Interviewer: The target is a Streptococcus minor capsid protein, or possibly one domain of it. The site combines the start of its chain with several strands.

Target sequence: MIDKRMLVDTAIIKKRIGIDEWGKETFGGDLYIDPCRFDESTSHVQSQKSGKSKNRTDQFAGVLYIDTDYCNFEIDRSYIDGKLIVDNQEYIIVKIIPNRHPISKRILTYEIEVI

Starting minibinder, 65 residues: SLVEEVIDEYEKHRDAEKIAKILKDYGGKEEAMDAAVEIYFIATERIKDKRSLFRVFTKVNQLLQ

Modelled complex:
């Protein structure tokens, strides 16, 4: 269990549920994640501040950390291509890494990479 | 100092078990956890690989409980 002092954020993740008649993606299945930790990439933060940077070709924008002791969600690969909303910013979920206890195999945390 | 000993151990080995032992040797369970959290935030200002740092210190949290 991660000490809550290290989990200073809140977030919403949404699953991509379909594409409408006009080819626009639709989202739903909201998960409200409180508490959590979101760490922005240093390259992404510099890129955002400078405006039109070329850095968007080489890195993910950040990582969201979820402790399953505080947030009892099952987050599987169906959330890939979904949305992350944190600090009024939207990101696209590209990878979901469950970290498991080596003996019990219970998922202790999720790491969610976004762009 | 305790801070420097823990950060040095992290940088050399990234070994959560050794870090937890260092902290337990300096105080009781609550004191060790408080130190772990404080040292984590100090380390975030020095260490670029924040992902590895968070992973190791979350393991330290689990070992101290």
């Amino acid at each position: 269990m991660i000490d809550k002092r290290m989990l200073v954020d809140t977030a919403i993740i949404k699953k991509r549920i379909g594409i409408d008649e006009w080819g626009k993606e639709t989202f739903g299945g909201d998960l409200y994640i409180d508490p959590c930790r979101f760490d922005e990439s240093t390259s992404h933060v510099q890129s955002q501040k400078s405006g039109k940077s070329k850095n968007r070709t080489d890195q993910f924008a950040g990582v969201l950390y979820i402790d399953t002791d505080y947030c009892n969600f099952e987050i599987d690969r169906s959330y890939i291509d979904g949305k992350l909303i944190v600090d009024n910013q939207e990101y696209i979920i590209v990878k979901i890494i469950p970290n498991r206890h080596p003996i019990s195999k219970r998922i202790l945390t999720y790491e969610i990479e976004v762009i | 100092s305790l801070v420097e000993e823990v950060i040095d151990e992290y940088e050399k080995h990234r070994d959560a078990e050794k870090i937890a032992k260092i902290l337990k040797d300096y105080g009781g369970k609550e004191e060790a956890m408080d130190a772990a959290v404080e040292i984590y935030f100090i380390a975030t200002e020095r260490i670029k690989d924040k992902r590895s740092l968070f992973r190791v210190f979350t393991k330290v949290n689990q070992l101290l409980q």

How are edits to the binder judged?

Designer: Each candidate is built on and compared with the reference, the best design so far. Structures and outcomes alike are predictions, unsupported by experiment.

Interviewer: What comes of methionine 33 to glutamine, phenylalanine 41 to valine and arginine 55 to alanine?

Designer: They are predicted to weaken binding. Val41 loses the ring's packing against target Arg5 and Met6, and Ala55 gives up a salt bridge to target Glu111. Either loss could matter.

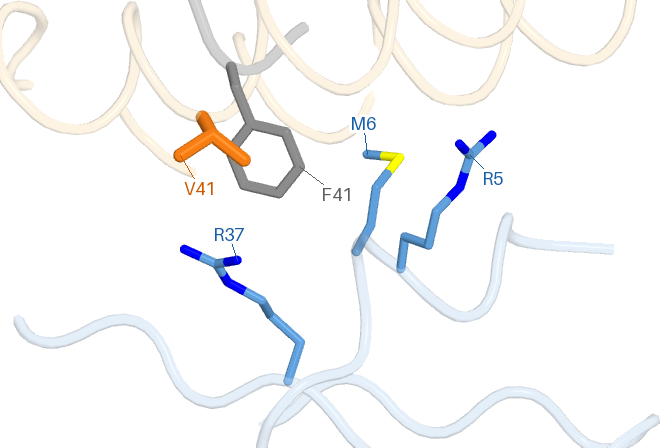
Phenylalanine 41 to valine, old side chain gray and new orange, with target Arg5, Met6 and Arg37 in blue. Throughout, dashed lines are the polar contacts of just the one model drawn; the description keeps to bonds found in a majority of the models.

Interviewer: Arginine 51 to glutamate, with phenylalanine 57 to arginine?

Designer: That is predicted to be strongly deleterious, leaving no reliable pose. The binder's Arg51 pairs with target Glu111 and Glu113, which would probably repel glutamate. Arg57 also adds charge where phenylalanine grazed target Met6.

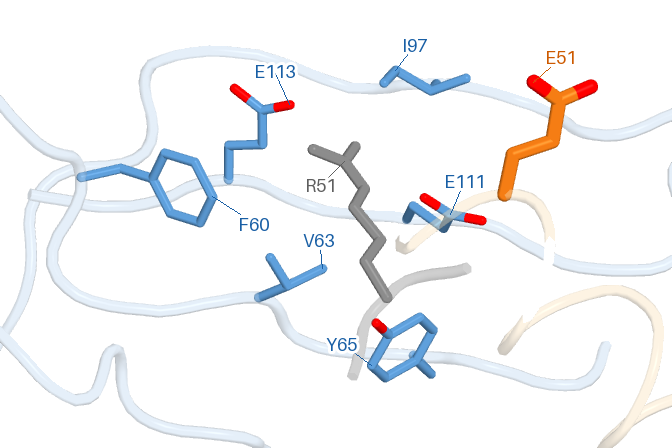
Arginine 51 to glutamate, overlaid on the reference pose, near target Glu111 and Glu113.

Interviewer: How about aspartate 34 to glutamate, arginine 51 to lysine and glutamine 65 to arginine?

Designer: Predicted binding weakens sharply, and the binder's placement becomes uncertain. Positions 34 and 51 keep their charges, so their salt bridges may need a particular geometry. Alternatively, replacing Gln65 may disrupt its hydrogen bond to the target's Met1 backbone.

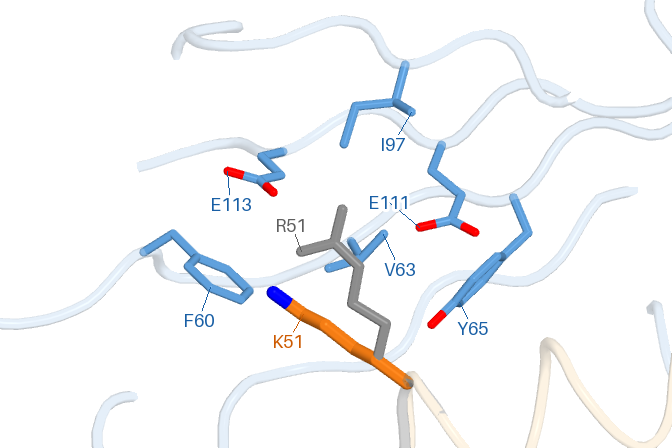
Arginine 51 to lysine, overlaid on the reference pose, near target Val63, Glu111 and Glu113.

Interviewer: And aspartate 34 to arginine, tyrosine 40 to phenylalanine and phenylalanine 54 to tyrosine?

Designer: This candidate is predicted to be highly deleterious, with no dependable pose. Arg34 might repel target Arg5, Phe40 lacks the hydroxyl for bonding to target Arg37, and Tyr54 may crowd a packed spot.

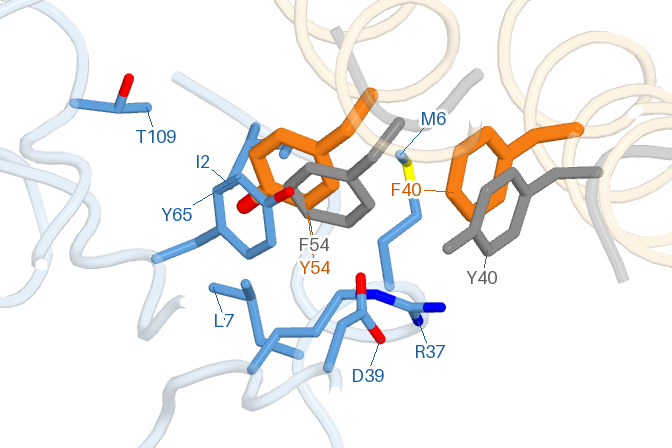
Phenylalanine 54 to tyrosine and tyrosine 40 to phenylalanine, with target Met6, Arg37 and Tyr65.

Interviewer: What about phenylalanine 41 to histidine and threonine 58 to valine?

Designer: The pair is predicted to be strongly beneficial and becomes the reference. In helix 3, His41 trades packing for a hydrogen bond to the target's Arg5 backbone. In helix 4, Val58 still rests against target Ile2, plausibly a better match without threonine's hydroxyl. The binder's Lys50 and Phe54 also gain contacts with target Asp39 and Leu7, respectively.

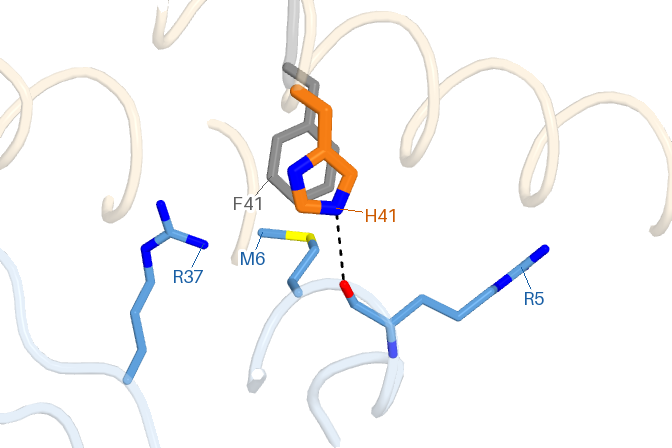
Phenylalanine 41 to histidine, beside target Arg5, Met6 and Arg37.

Interviewer: Arginine 51 to valine, phenylalanine 54 to asparagine and glutamine 62 to isoleucine?

Designer: They are predicted to weaken binding greatly, and no trustworthy pose emerges. Likely causes are the loss of Arg51's salt bridges and of Phe54's ring, which lies among target Ile2, Met6, Leu7, Arg37 and Tyr65.

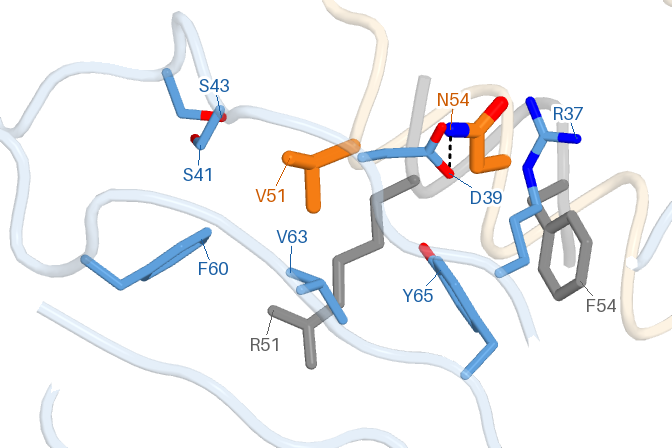
Phenylalanine 54 to asparagine and arginine 51 to valine, with target Arg37, Val63 and Tyr65.

Interviewer: How do lysine 48 to leucine and phenylalanine 54 to valine fare?

Designer: The prediction is severely deleterious, again with uncertain placement. The binder's loop residue Lys48 only skims the target, so the likelier explanation is that valine cannot fill the ring's space.

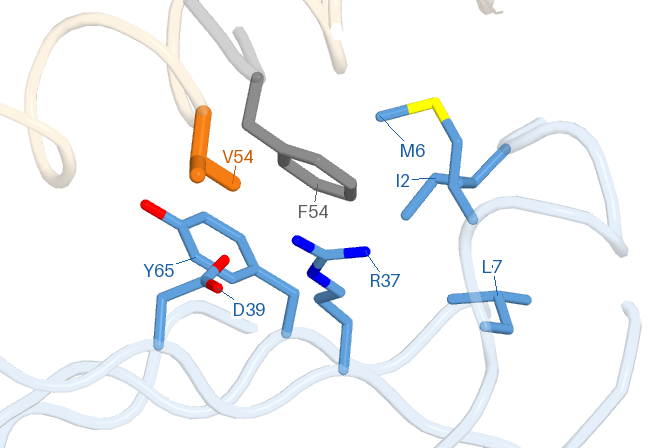
Phenylalanine 54 to valine, with target Ile2, Met6, Arg37 and Tyr65.

Interviewer: Histidine 41 to phenylalanine, glutamate 45 to lysine and asparagine 61 to glutamine?

Designer: These are predicted to weaken binding. Gln61 keeps the bond to the target's Asp3 backbone, and position 45 has no lasting contact either way. That suggests His41's lost hydrogen bond matters.

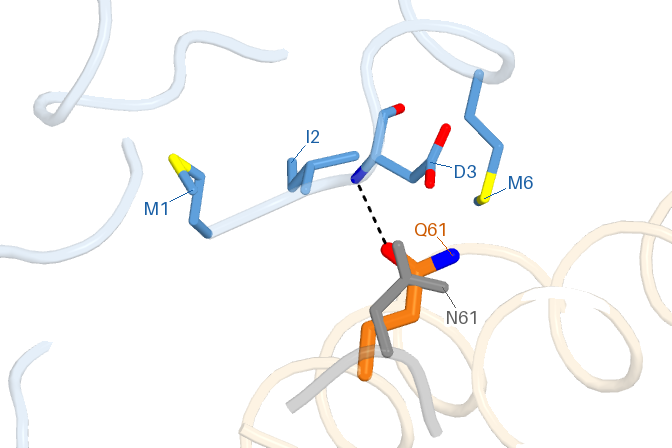
Asparagine 61 to glutamine, near target Met1, Ile2 and Asp3.

Interviewer: What happens with arginine 55 to lysine and glutamine 65 to leucine?

Designer: Binding is predicted to be much weaker. Lys55 still pairs with target Glu111, whereas Leu65 loses the hydrogen bond to the target's Met1 backbone. That may contribute, though the contacts don't fully explain so large a drop.

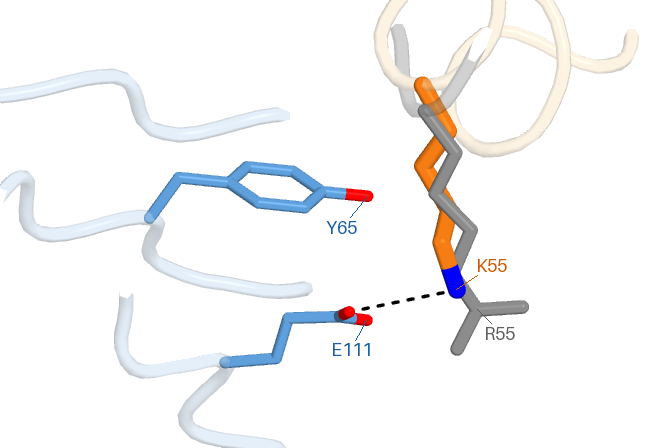
Arginine 55 to lysine, with target Tyr65 and Glu111.

Interviewer: Tyrosine 40 to phenylalanine, lysine 48 to arginine and asparagine 61 to glutamine?

Designer: The combination is predicted to be deleterious. Phe40 stays against target Met6 and Arg37 but no longer hydrogen-bonds to the latter, a possible cost when nothing replaces that bond. Arg48 makes no stable contact, and Gln61 keeps its backbone bond.

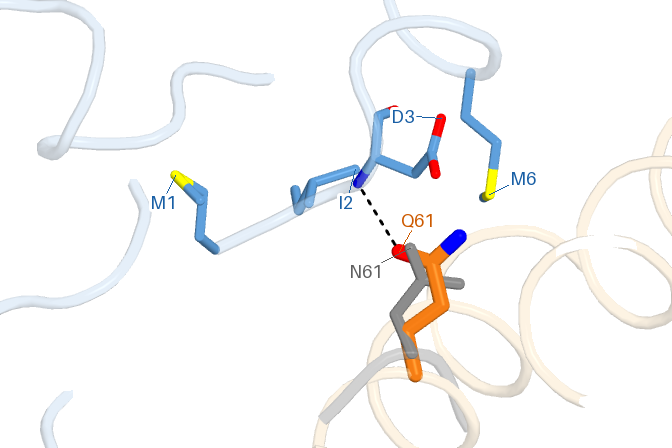
Asparagine 61 to glutamine, beside target Asp3 and Met6.

Interviewer: And methionine 33 to arginine, histidine 41 to phenylalanine and lysine 50 to arginine?

Designer: Weaker binding is predicted. Phe41 lies against target Met6 and Val8, and Arg50 still meets target Asp39. However, binder positions 41 and 61 lose their bonds to the target backbone, which may outweigh that packing.

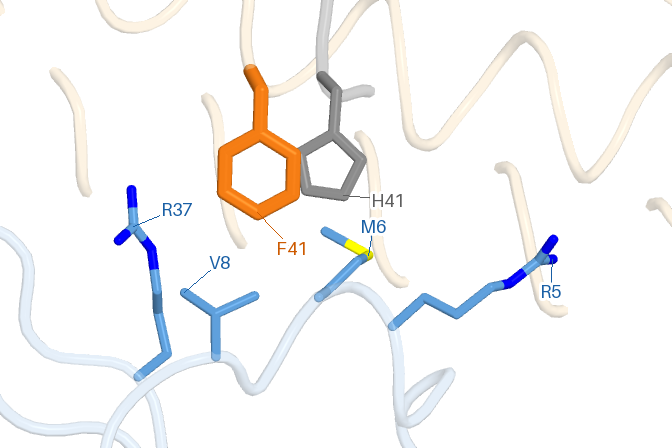
Histidine 41 to phenylalanine, with target Arg5, Met6 and Val8.

Interviewer: Aspartate 8 to glutamate, with histidine 41 to phenylalanine?

Designer: This is predicted to be deleterious too. Position 8, in helix 1, makes no persistent contact, so this comes close to testing position 41 alone. Histidine's bond to the target's Arg5 backbone appears more useful than phenylalanine's packing.

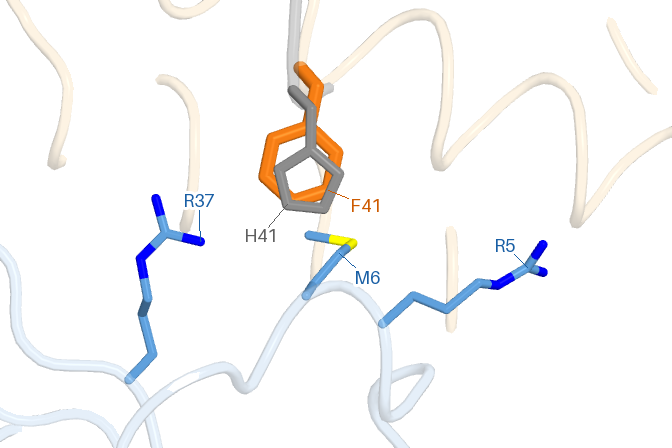
Histidine 41 to phenylalanine, near target Arg5, Met6 and Arg37.

Interviewer: What about tyrosine 40 to leucine, valine 56 to threonine and glutamine 62 to histidine?

Designer: Together they are predicted to strengthen binding, and this becomes the reference. Leu40 stays against target Met6, while the binder's Thr44 takes over hydrogen bonding to target Arg37. The binder's Asn61 gains a bond to the target's Met1 backbone, although its Phe54 loses some packing. Thr56 and His62 have no stable contacts, so the smaller residue at 40 may be letting the interface resettle.

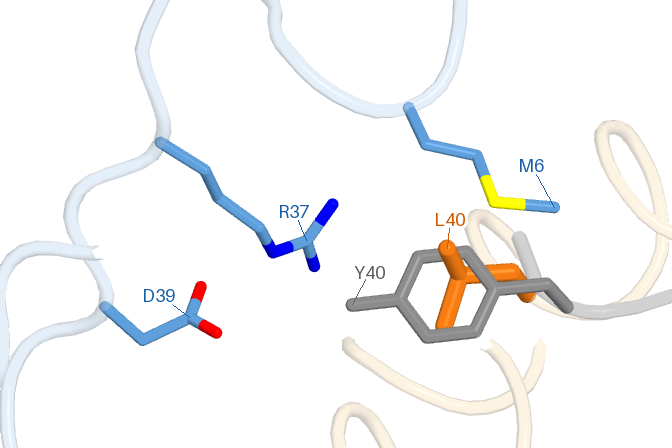
Tyrosine 40 to leucine, with target Met6, Arg37 and Asp39.

Interviewer: Aspartate 34 to leucine and alanine 36 to leucine?

Designer: They are predicted to be neutral, so the reference stays. Leu34 loses the salt bridge to target Arg5, and position 36 still only brushes target Met6. That bridge seems dispensable here.

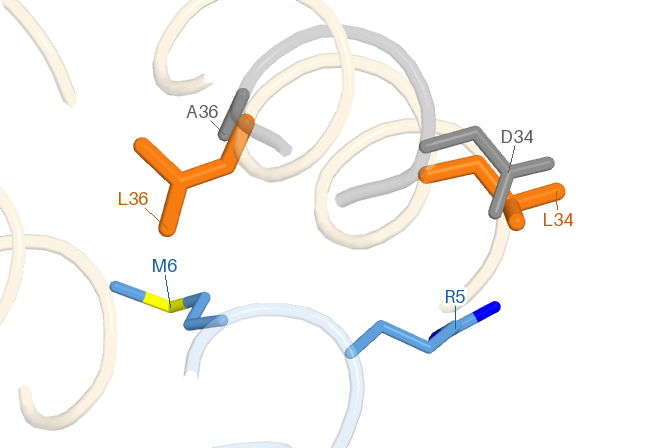
Aspartate 34 to leucine and alanine 36 to leucine, near target Arg5 and Met6.

Interviewer: How about aspartate 34 to tyrosine and histidine 41 to aspartate?

Designer: Predicted binding weakens. Tyr34 drops the salt bridge to target Arg5, but the binder's Glu30 picks it up. Asp41 loses the backbone bond, probably because a carboxylate cannot donate a hydrogen bond as histidine can.

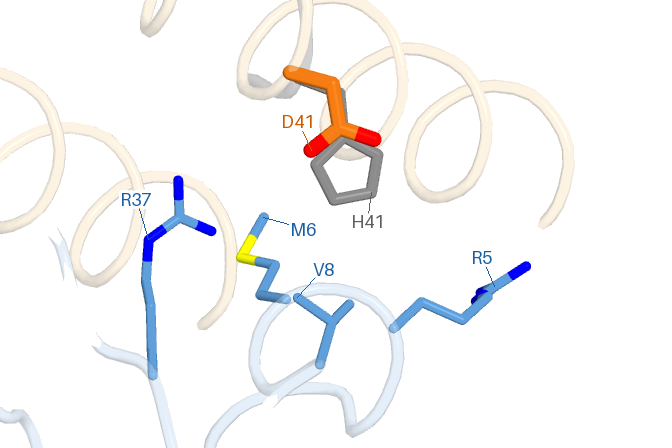
Histidine 41 to aspartate, with target Arg5 and Arg37.

Interviewer: Valine 37 to isoleucine, lysine 48 to arginine and phenylalanine 57 to histidine?

Designer: That candidate is predicted to be strongly deleterious. Both position 37's packing and His41's hydrogen bond with target Arg5 disappear, perhaps because the bulkier isoleucine shifts helix 3. Positions 48 and 57 remain marginal contacts, but cannot be ruled out.

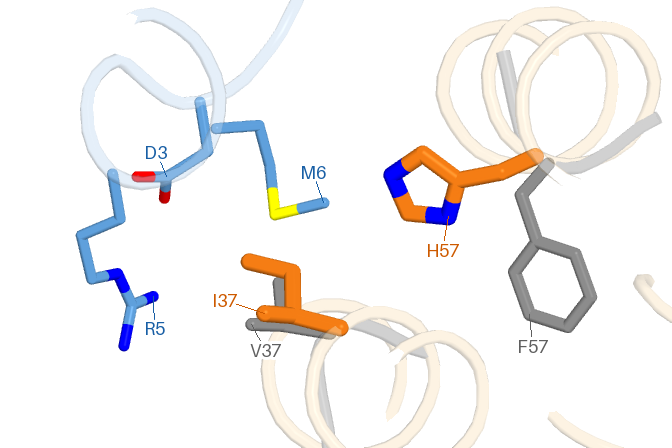
Valine 37 to isoleucine and phenylalanine 57 to histidine near target Asp3, Arg5 and Met6, with the old binder overlaid on the new pose.

Interviewer: What comes of methionine 33 to lysine and arginine 51 to valine?

Designer: They are predicted to weaken binding. Val51 touches target Asp39 and Val63 but cannot pair with the target's glutamates, a likely cost. Lys33 also gives up methionine's packing against target Asp3.

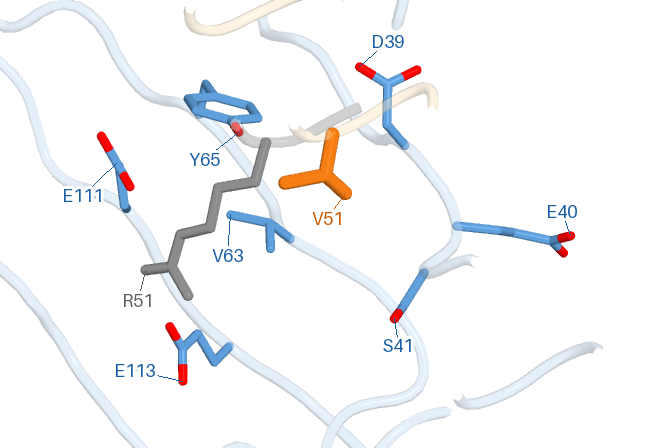
Arginine 51 to valine, with target Asp39, Val63, Glu111 and Glu113.

Interviewer: Methionine 33 to leucine, lysine 48 to arginine and asparagine 61 to leucine?

Designer: A large weakening is predicted. Leu33 meets target Arg5 and Leu61 meets target Asp3 and Met6, but binder positions 41, 61 and 65 all lose their bonds to the target backbone. Packing apparently cannot make up for them.

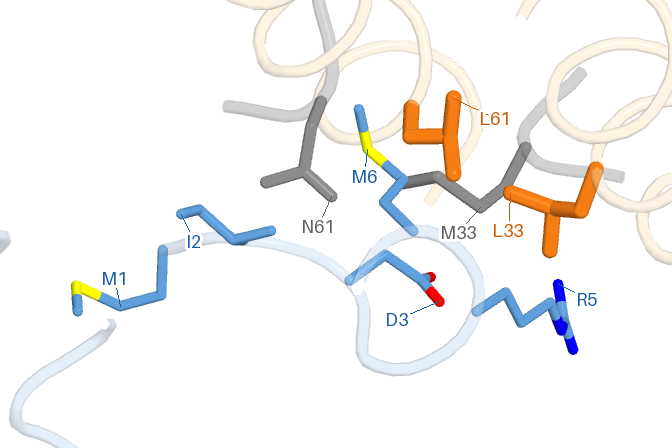
Asparagine 61 to leucine and methionine 33 to leucine, with target Met1, Asp3, Arg5 and Met6.

Interviewer: Which design comes out best?

Designer: The one carrying His41 and Val58, followed by Leu40, Thr56 and His62. Its interface is modelled with confidence, and it is predicted to bind far better than the start.

Final sequence: SLVEEVIDEYEKHRDAEKIAKILKDYGGKEEAMDAAVEILHIATERIKDKRSLFRTFVKVNHLLQ

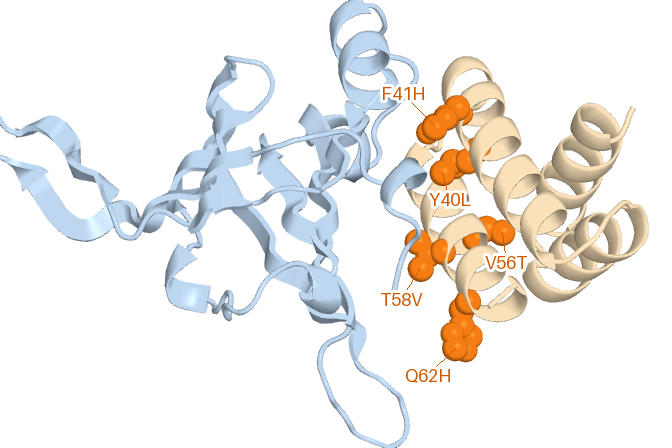
The final complex, target pale blue and binder pale orange, with side chains that differ from the start as orange spheres.

Interviewer: So what does this target want from a binder?

Designer: The predictions favor hydrogen bonds to the backbone at the start of the target's chain, from binder His41, Asn61 and Gln65. Beside these, they favor compact hydrophobic residues, Val37, Leu40 and Val58, around target Ile2 and Met6. Over the strands, they favor arginines at 51 and 55 facing the target's glutamates, phenylalanine at 54 against target Arg37 and Tyr65, and a hydrogen-bond partner for that arginine, such as binder Thr44.

Binder position 34 seems able to give up its charge. The predictions discourage replacing Arg51, shrinking Phe54, trading backbone hydrogen bonds for hydrophobic packing, and possibly enlarging Val37. Since every candidate combines edits, each preference remains an inference.